Substitutions in a nanobody against centromere protein V

The target was centromere protein V from Pancrustacea, the group comprising insects and crustaceans. The sequence used may represent a single domain of the protein.

Target sequence: MSAMLKYSGSCHCGAIRYEVLAPRELRVVDCNCSVCTKKQNRHFVVPASNFKLVTGHTELTTYTFGTHQAKHMFCSKCGVQSFYIPRSNPDGMAIMPHCLNSPLPLKMVVEKFDGKNCEDQKSKNGFRDRSKH

The binder was a 113-residue nanobody, numbered here sequentially along its chain rather than by an antibody scheme.

Starting sequence: DVQLVESGGGLVQPGGSLRLSCAASESLANFIIMAWYRQGPGEQRELVAVITILGSTNYADSVKGRFTISRDNAKNMVYLLMSNLRPEDTAVYYCNRGGGKPWGQGTQVTVSS

Predicted complex (target, then binder):
């Protein structure tokens, strides 16, 4: 039974601040899709209901490409991406652990994730499967 | 916890339209997404549509082109405009902030002649 913590996070300039309910031990994936490679994307996923934007919705900008299903969100002032909406879980939030400010997680386990092949599997687990919540 | 109250369901003939509403007890500016789900008789709850705080949307393939999700942050309302309804759209419809409790009571949509 994993204990949940309320993490606080932000972009670099502080314009975007948020809170995330997530386990003390984070399972972080290192994604290899084309945009994630350029960003050095490491993230973990929570249900969007575990995420609350504290401030900064007017400082968000969005980038989409391809099928336009993943919604990559950035601070428009400093350019840092603290979270995004993954294609595989449109009702989830992908969270960048390096943007969390407090508390620090007890442990992070980093796993490689083949994001190129996961894009091809969207139809099997599309909107119908929120299976990882 | 946010409270969400769904409304606007009813009985409609195939090919008809309905607009569902969802009233939220907190400001929608705190929620990166809002979503509609549905649960048909004997089925698991399924995601229908998602809208982000910036207005970007995703739809299930079965409703794409027929349903439109929207949000009015000033009124704390989320809507689902359903057009060209089919019997397989019959379900209880729920709005949610993304895959977690709390769930509202939902609103029943029945598509039957």
């Amino acid at each position: 039974m994993s204990a949940m913590l309320k993490y606080s996070g932000s972009c670099h300039c502080g314009a975007i601040r948020y809170e995330v309910l997530a386990p003390r031990e984070l399972r972080v994936v290192d994604c290899n899709c084309s945009v994630c490679t350029k960003k050095q994307n490491r993230h973990f996923v929570v249900p969007a209901s575990n995420f609350k934007l504290v401030t900064g919705h007017t400082e968000l900008t969005t980038y989409t490409f391809g099928t336009h299903q993943a919604k990559h969100m950035f601070c428009s002032k400093c350019g840092v991406q603290s979270f995004y909406i993954p294609r595989s879980n449109p009702d989830g939030m992908a969270i960048m652990p390096h943007c969390l400010n407090s508390p620090l997680p007890l442990k992070m386990v980093v796993e490689k994730f083949d994001g190129k092949n996961c894009e091809d599997q969207k139809s099997k687990n599309g909107f119908r499967d929120r299976s990882k919540h | 916890d946010v409270q969400l109250v769904e409304s606007g369901g009813g009985l409609v003939q195939p090919g008809g339209s309905l607009r569902l509403s969802c009233a939220a007890s907190e400001s929608l500016a705190n929620f990166i997404i809002m979503a509609w789900y549905r649960q048909g008789p004997g089925e698991q709850r399924e995601l229908v549509a998602v809208i982000t705080i910036l207005g970007s949307t995703n739809y299930a393939d079965s409703v794409k082109g027929r349903f439109t999700i929207s949000r009015d942050n000033a009124k704390n309302m989320v809507y689902l405009l359903m057009s060209n309804l089919r019997p397989e759209d019959t379900a209880v419809y729920y709005c949610n902030r993304g895959g977690g409790k709390p769930w509202g009571q939902g609103t029943q949509v029945t598509v039957s002649s």

The site on the target centered on strands bearing the hydrophobic residues F51, L53, M73, F83, I85 and M93. Around them lay a helical turn at A48 and S49, the strand residues K52, L60, T62 and K71, and loops carrying H57, Q69, P90 and D91.

All structures and effects described here are a model's predictions, plausible but untested by experiment. Each mutant was made from the best design so far, called the parent, and compared with it. Substituted positions always belong to the binder.

The first mutant was Y59L, in CDR2, where the tyrosine only grazed target F127. It was predicted to be harmless. The leucine had no lasting contact with the target, and binder N58 also lost touch with F127, suggesting that this edge of the interface contributed little. The starting design remained the parent.

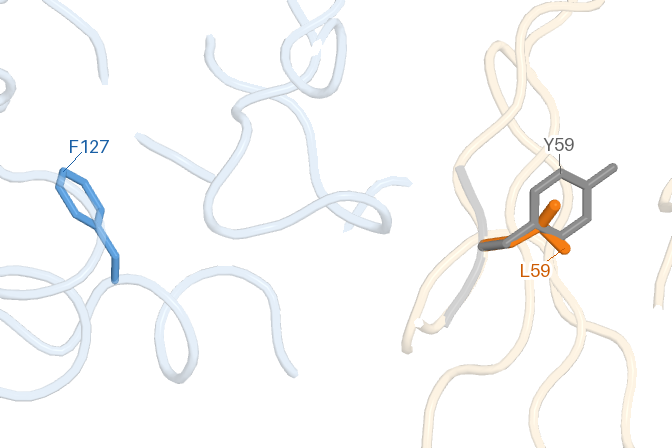
Y59L beside target F127, with the old side chain in gray, the new one in orange and target residues in blue. In every panel, a dashed line is a polar contact in that particular model; the description keeps to bonds found in a majority of the models.

T52L replaced a CDR2 threonine that rested against target M73 and I85. This was predicted to impair binding. The leucine kept those contacts and reached target K71, which also formed a hydrogen bond with binder S56. The added contacts do not explain the loss, though the longer side chain may have fitted the space less comfortably.

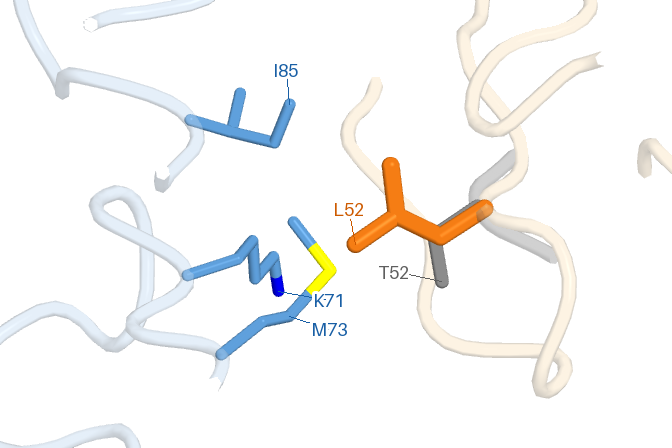
T52L with target K71, M73 and I85.

L54A shortened a CDR2 leucine lying against target L60 and T61. Predicted affinity was essentially unchanged, although the alanine merely brushed target T62. The leucine's hydrophobic contact therefore seemed dispensable. The parent was retained.

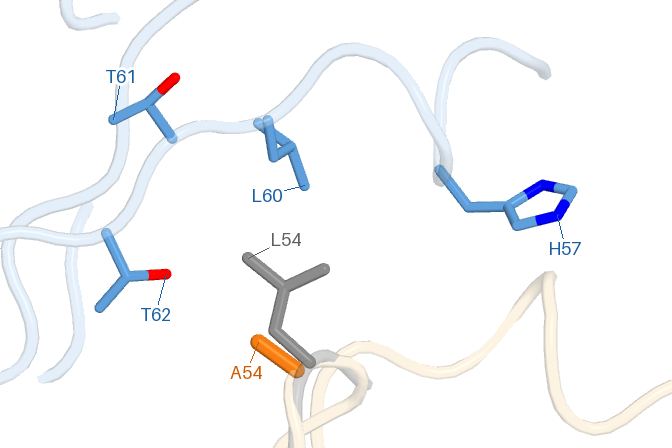
L54A near target H57, L60, T61 and T62.

G98P/G100P altered two CDR3 glycines. The backbone of G98 was hydrogen-bonded to target A48 and S49, and that of G100 to S49. The result was a large predicted loss, and the mutant could not be placed reliably on the target. Proline lacks an amide hydrogen and restricts the backbone, so either substitution could have disrupted the loop's fit to the helical turn.

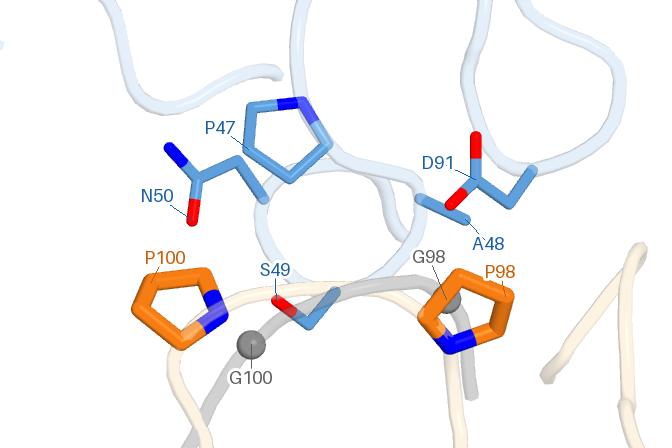
G98P/G100P beside target A48, S49 and D91.

T52G/N58S trimmed two CDR2 residues. T52 touched target M73 and I85, while N58 hydrogen-bonded to target K71 and the backbone of Q69 and lay against P90 and F127. The mutant underperformed in silico. G52 kept only a faint contact with I85, and S58 with K71 and F127. Lost packing, lost hydrogen bonds or both could have been responsible.

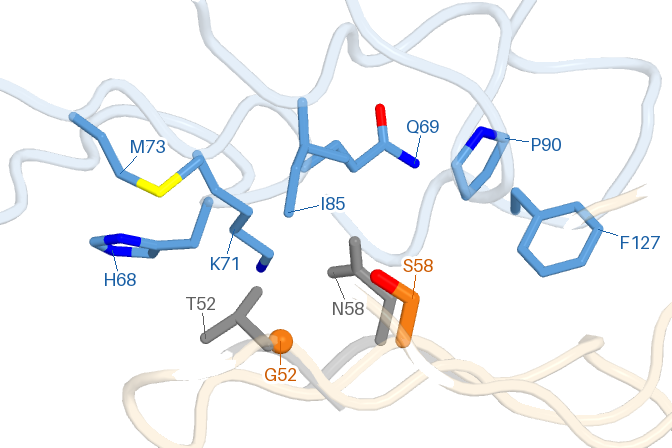
T52G/N58S with target Q69, K71, M73, I85 and P90.

G99D/G100Y added side chains to CDR3, where G99 skimmed target P47, S49 and D91, and G100 made its backbone bond to S49. The pair was expected to reduce affinity. D99 formed a backbone hydrogen bond to target H133, while Y100 leaned on S49 without the original bond. In CDR1, N30 lost its hold on target K52 and L53, and I32 left L53, suggesting that the whole binder had shifted.

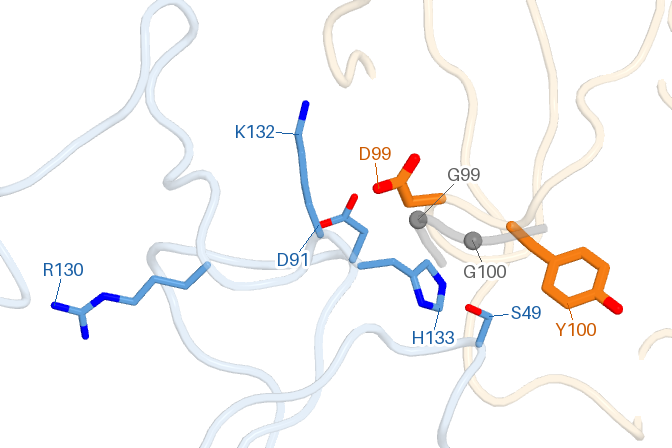
G99D/G100Y near target S49, D91 and H133.

S56Q lengthened a CDR2 serine that touched target K71. It was predicted to improve binding. The glutamine stayed against K71 and extended to target T62, contacting it and forming a hydrogen bond. That longer polar reach probably explained the gain, which came despite binder N58 losing contact with target F127. This mutant became the parent.

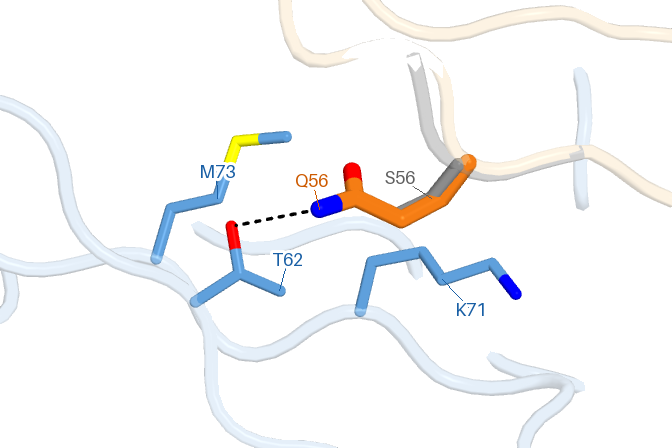
S56Q with target T62, K71 and M73.

I32M/G99S came next. I32, in CDR1, sat among target F51, L53, M73, F83, I85 and M93, whereas G99 had only glancing contacts, including target D91 and H133. No clear change in affinity was predicted. The methionine retained the hydrophobic cluster except for I85, and S99 hydrogen-bonded to D91 and, through its backbone, to H133. However, the salt bridge from binder E26 to target K52 disappeared, as did the bond from binder G98 to target A48. Gains and losses may have canceled, and neither substitution was kept.

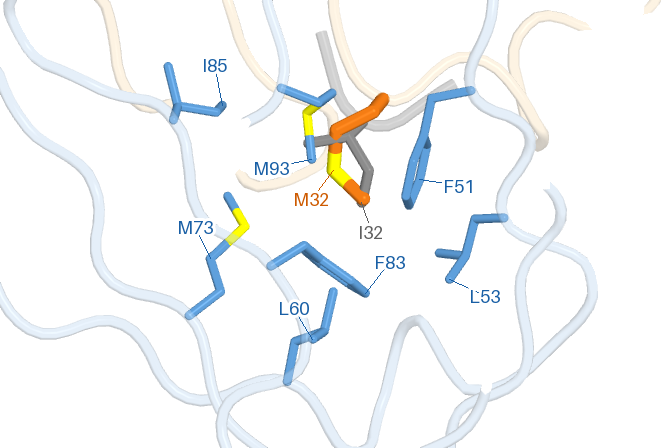
I32M among target F51, L53, M73, F83, I85 and M93.

E26Y/G98N changed the CDR1 glutamate paired with target K52 and the glycine bonded to target A48 and S49. It was predicted to be very harmful. Y26 made no stable contact. N98 preserved the backbone bonds and added contacts with target P47, D91 and S131, but binder Y37 and L47 lost their packing against D91 and P90, respectively, and binder R97 lost its bond to S49. The missing salt bridge may have mattered, or the asparagine may have crowded the neighboring framework contacts.

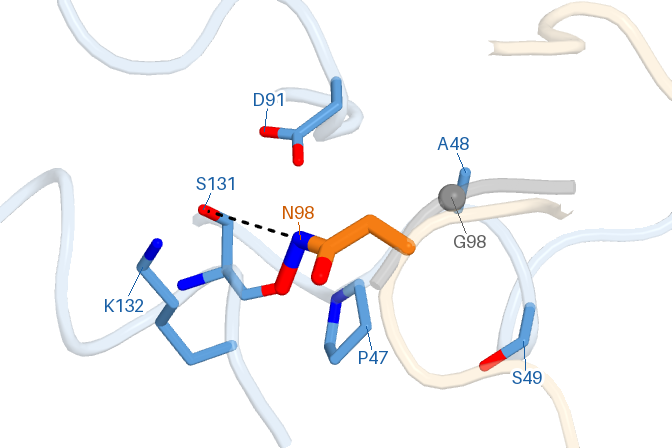
G98N with target P47, A48, S49, D91 and S131.

N30L/I33Y changed two CDR1 residues. N30 lay against target K52 and hydrogen-bonded to the backbone of L53, while I33 fitted between target A48, I85 and D91. This mutant was expected to reduce affinity sharply, and no trustworthy bound arrangement emerged. A tyrosine may have been too large for position 33, although the leucine's part could not be separated.

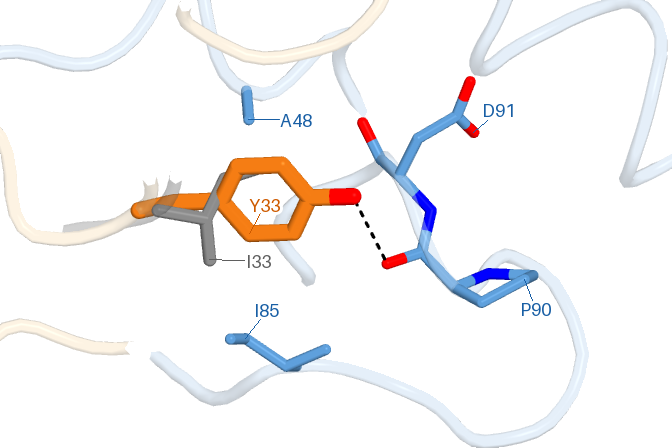
I33Y beside target A48, I85, P90 and D91.

V50Y/R97L replaced a CDR2 valine touching target P90 and a CDR3 arginine that lay against target S49 and bonded to its backbone. It underperformed badly in silico. Y50 reached target K71 and I85 as well as P90 and hydrogen-bonded to the backbone of Q69, while L97 touched S49 without a hydrogen bond. Binder I32, L47 and T52 lost contacts with target L53, D91 and I85, respectively, as though the ring had displaced its neighbors.

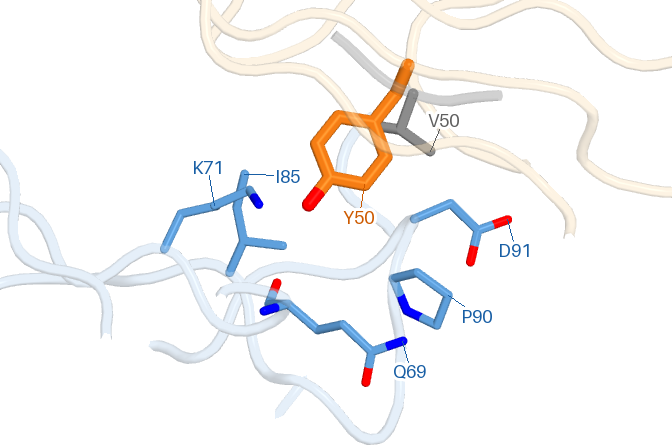
V50Y with target Q69, K71, I85 and P90.

V50F changed only the valine next to target P90. It was predicted to impair binding severely. The phenylalanine touched target K71, I85 and P90, but binder T52 lost I85 and binder N58 lost P90. An aromatic ring here was thus enough for a large predicted loss, probably because it wedged into space that the surrounding residues needed.

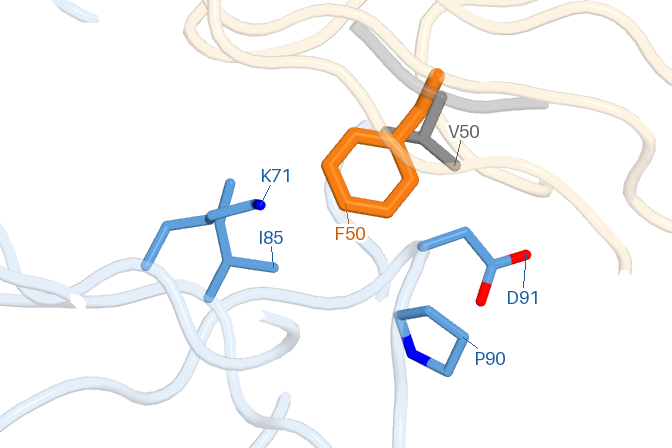
V50F with target K71, I85, P90 and D91.

L54G/G100D removed the leucine touching target L60 and placed an aspartate where glycine bonded to target S49. The outcome was a predicted loss. G54 had no persistent contact, and D100 touched S49 without the backbone bond. The links from binder E26 to target K52 and binder G98 to target A48 also went. Since alanine had been tolerated at position 54, D100 was the likelier cause, though glycine could also have loosened CDR2.

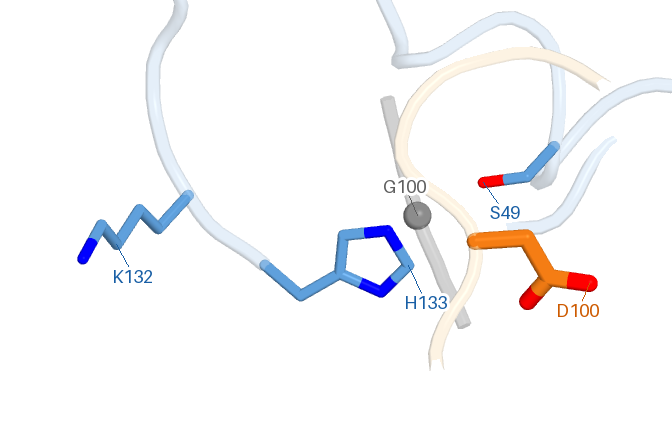
G100D near target S49, K132 and H133.

A29T/N30Q enlarged two CDR1 residues. A29 only grazed target L53 and H57, and N30 held target K52 and the backbone of L53. The pair was expected to enhance affinity. T29 settled against H57, while Q30 kept the K52 contact and the main-chain bond to L53, though not the asparagine's side-chain bond. Elsewhere, binder L54 gained target T62 and binder T52 lost target I85. Better packing against H57 was a plausible reason, but neither substitution was tested alone. Both entered the parent.

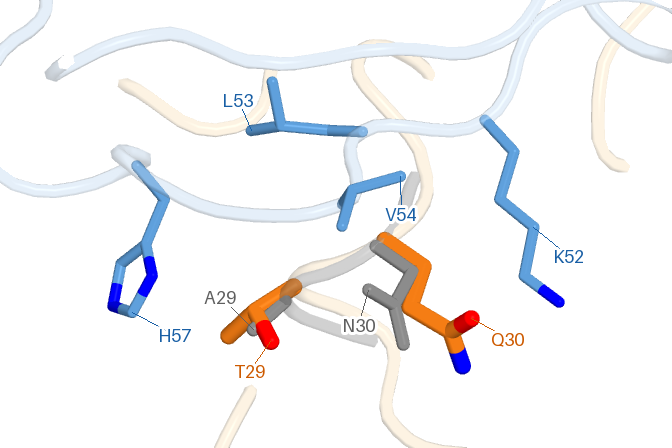
A29T/N30Q with target K52, L53 and H57.

V50A/Q56V shortened the valine on target P90 and the glutamine spanning target T62 and K71. A large loss of affinity was predicted. A50 hardly reached P90, V56 touched only K71, and binder T57 lost its backbone bond to K71. Binder I32 and L54 also lost target L53 and T62, respectively. A cavity at position 50 and the missing polar reach at 56 could each have contributed.

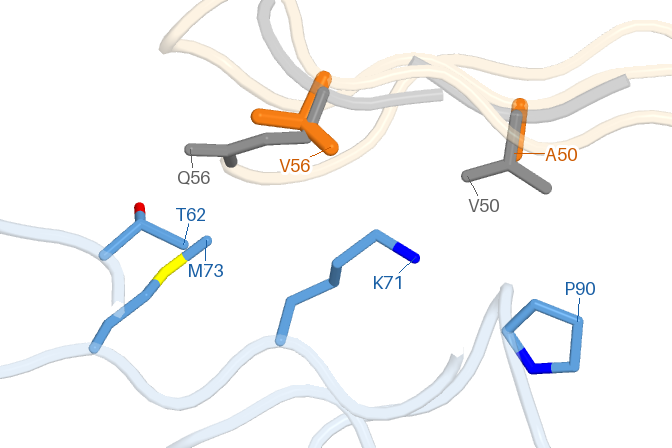
V50A/Q56V with target T62, K71, M73 and P90.

L54D/R97S replaced the leucine, then lying along target L60, T61 and T62, and the arginine, then bonded to the backbone of target S49 and F51. The mutant outperformed the parent in silico. D54 hydrogen-bonded to T62, taking over from binder Q56, and S97 made a main-chain bond with S49. The aspartate may have suited the polar rim, and the small serine may have let CDR3 sit closer to the helical turn. Their shares were unresolved, and both were carried forward.

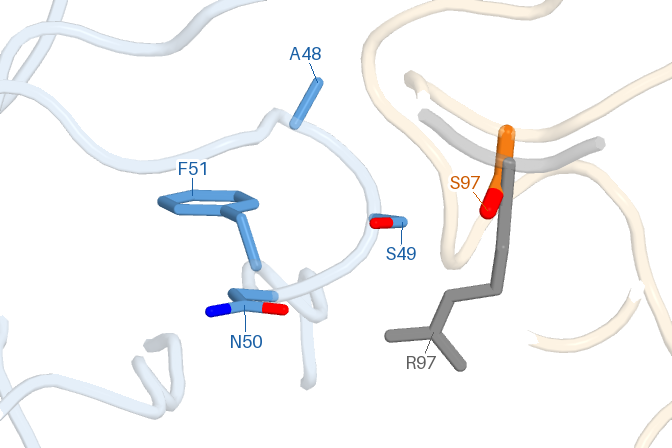
R97S beside target A48, S49 and F51.

D54N turned the aspartate bonded to target T62 into its neutral amide. This was predicted to be harmful. The asparagine kept that bond and added one to the backbone of target L60, so the contacts alone do not explain the result. The negative charge may have helped, perhaps because a carboxylate accepts hydrogen bonds more strongly. D54 stayed.

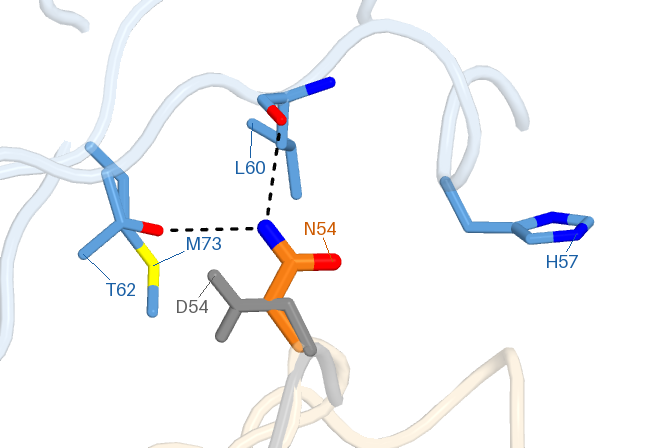
D54N with target H57, L60, T62 and M73.

K101Q changed a CDR3 lysine that had no stable contact with the target. Predicted binding stayed about level. The glutamine only skimmed target S49, consistent with a position outside the main interface, and the substitution was not adopted.

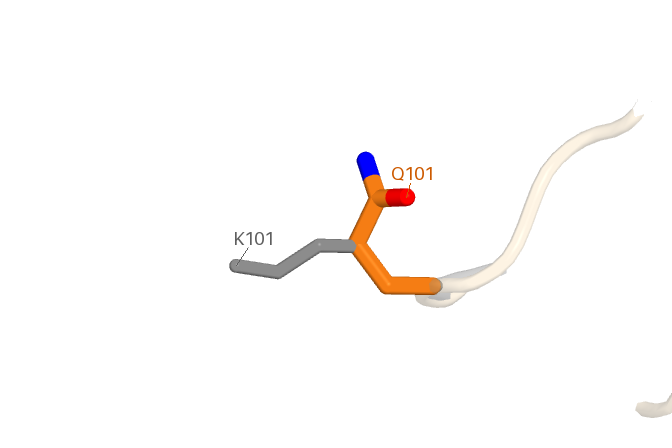
K101Q, with no target residue near enough to be drawn.

The best design overall was A29T/N30Q/L54D/S56Q/R97S. It was predicted to bind far better than the starting nanobody, and its interface was modeled with confidence.

Final sequence: DVQLVESGGGLVQPGGSLRLSCAASESLTQFIIMAWYRQGPGEQRELVAVITIDGQTNYADSVKGRFTISRDNAKNMVYLLMSNLRPEDTAVYYCNSGGGKPWGQGTQVTVSS

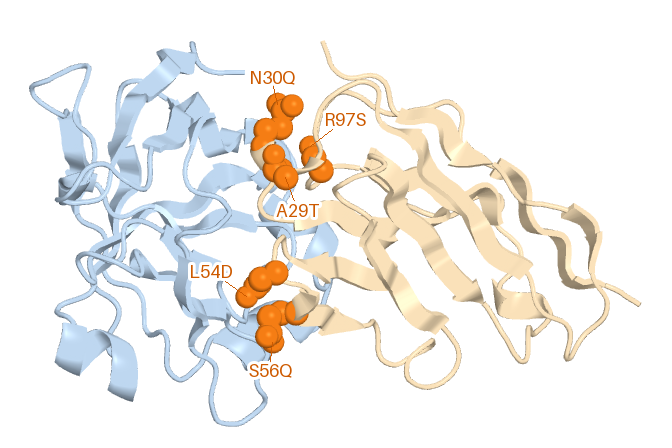
The final complex, with the target in pale blue, the binder in pale orange and side chains that differ from the start as orange spheres.

For this target, the predictions favored a hydrophobic center with closely fitting neighbors. Binder I32 covered the target cluster of F51, L53, M73, F83, I85 and M93, supported by binder I33 and T52. Binder V50 suited target P90, while framework Y37 and L47 lay against target D91. Around the rim, the favored binder residues were polar: T29 on target H57, Q30 along K52 and L53, an acidic D54 at T62, Q56 against K71, and N58 bonded to Q69 and K71. At target A48 and S49, the preferred arrangement used backbone hydrogen bonds from a small S97 and glycines 98 and 100.

The predictions argued against aromatic rings at binder position 50, leucine at 52 and neutralizing D54. With less certainty, because the substitutions came in pairs, they also disfavored replacing G98 or G100, placing tyrosine at 33, and shortening residues 50, 52, 56 or 58. Positions 59 and 101 appeared tolerant. Extra contacts were no guarantee of a predicted gain, especially when they came at the expense of existing ones.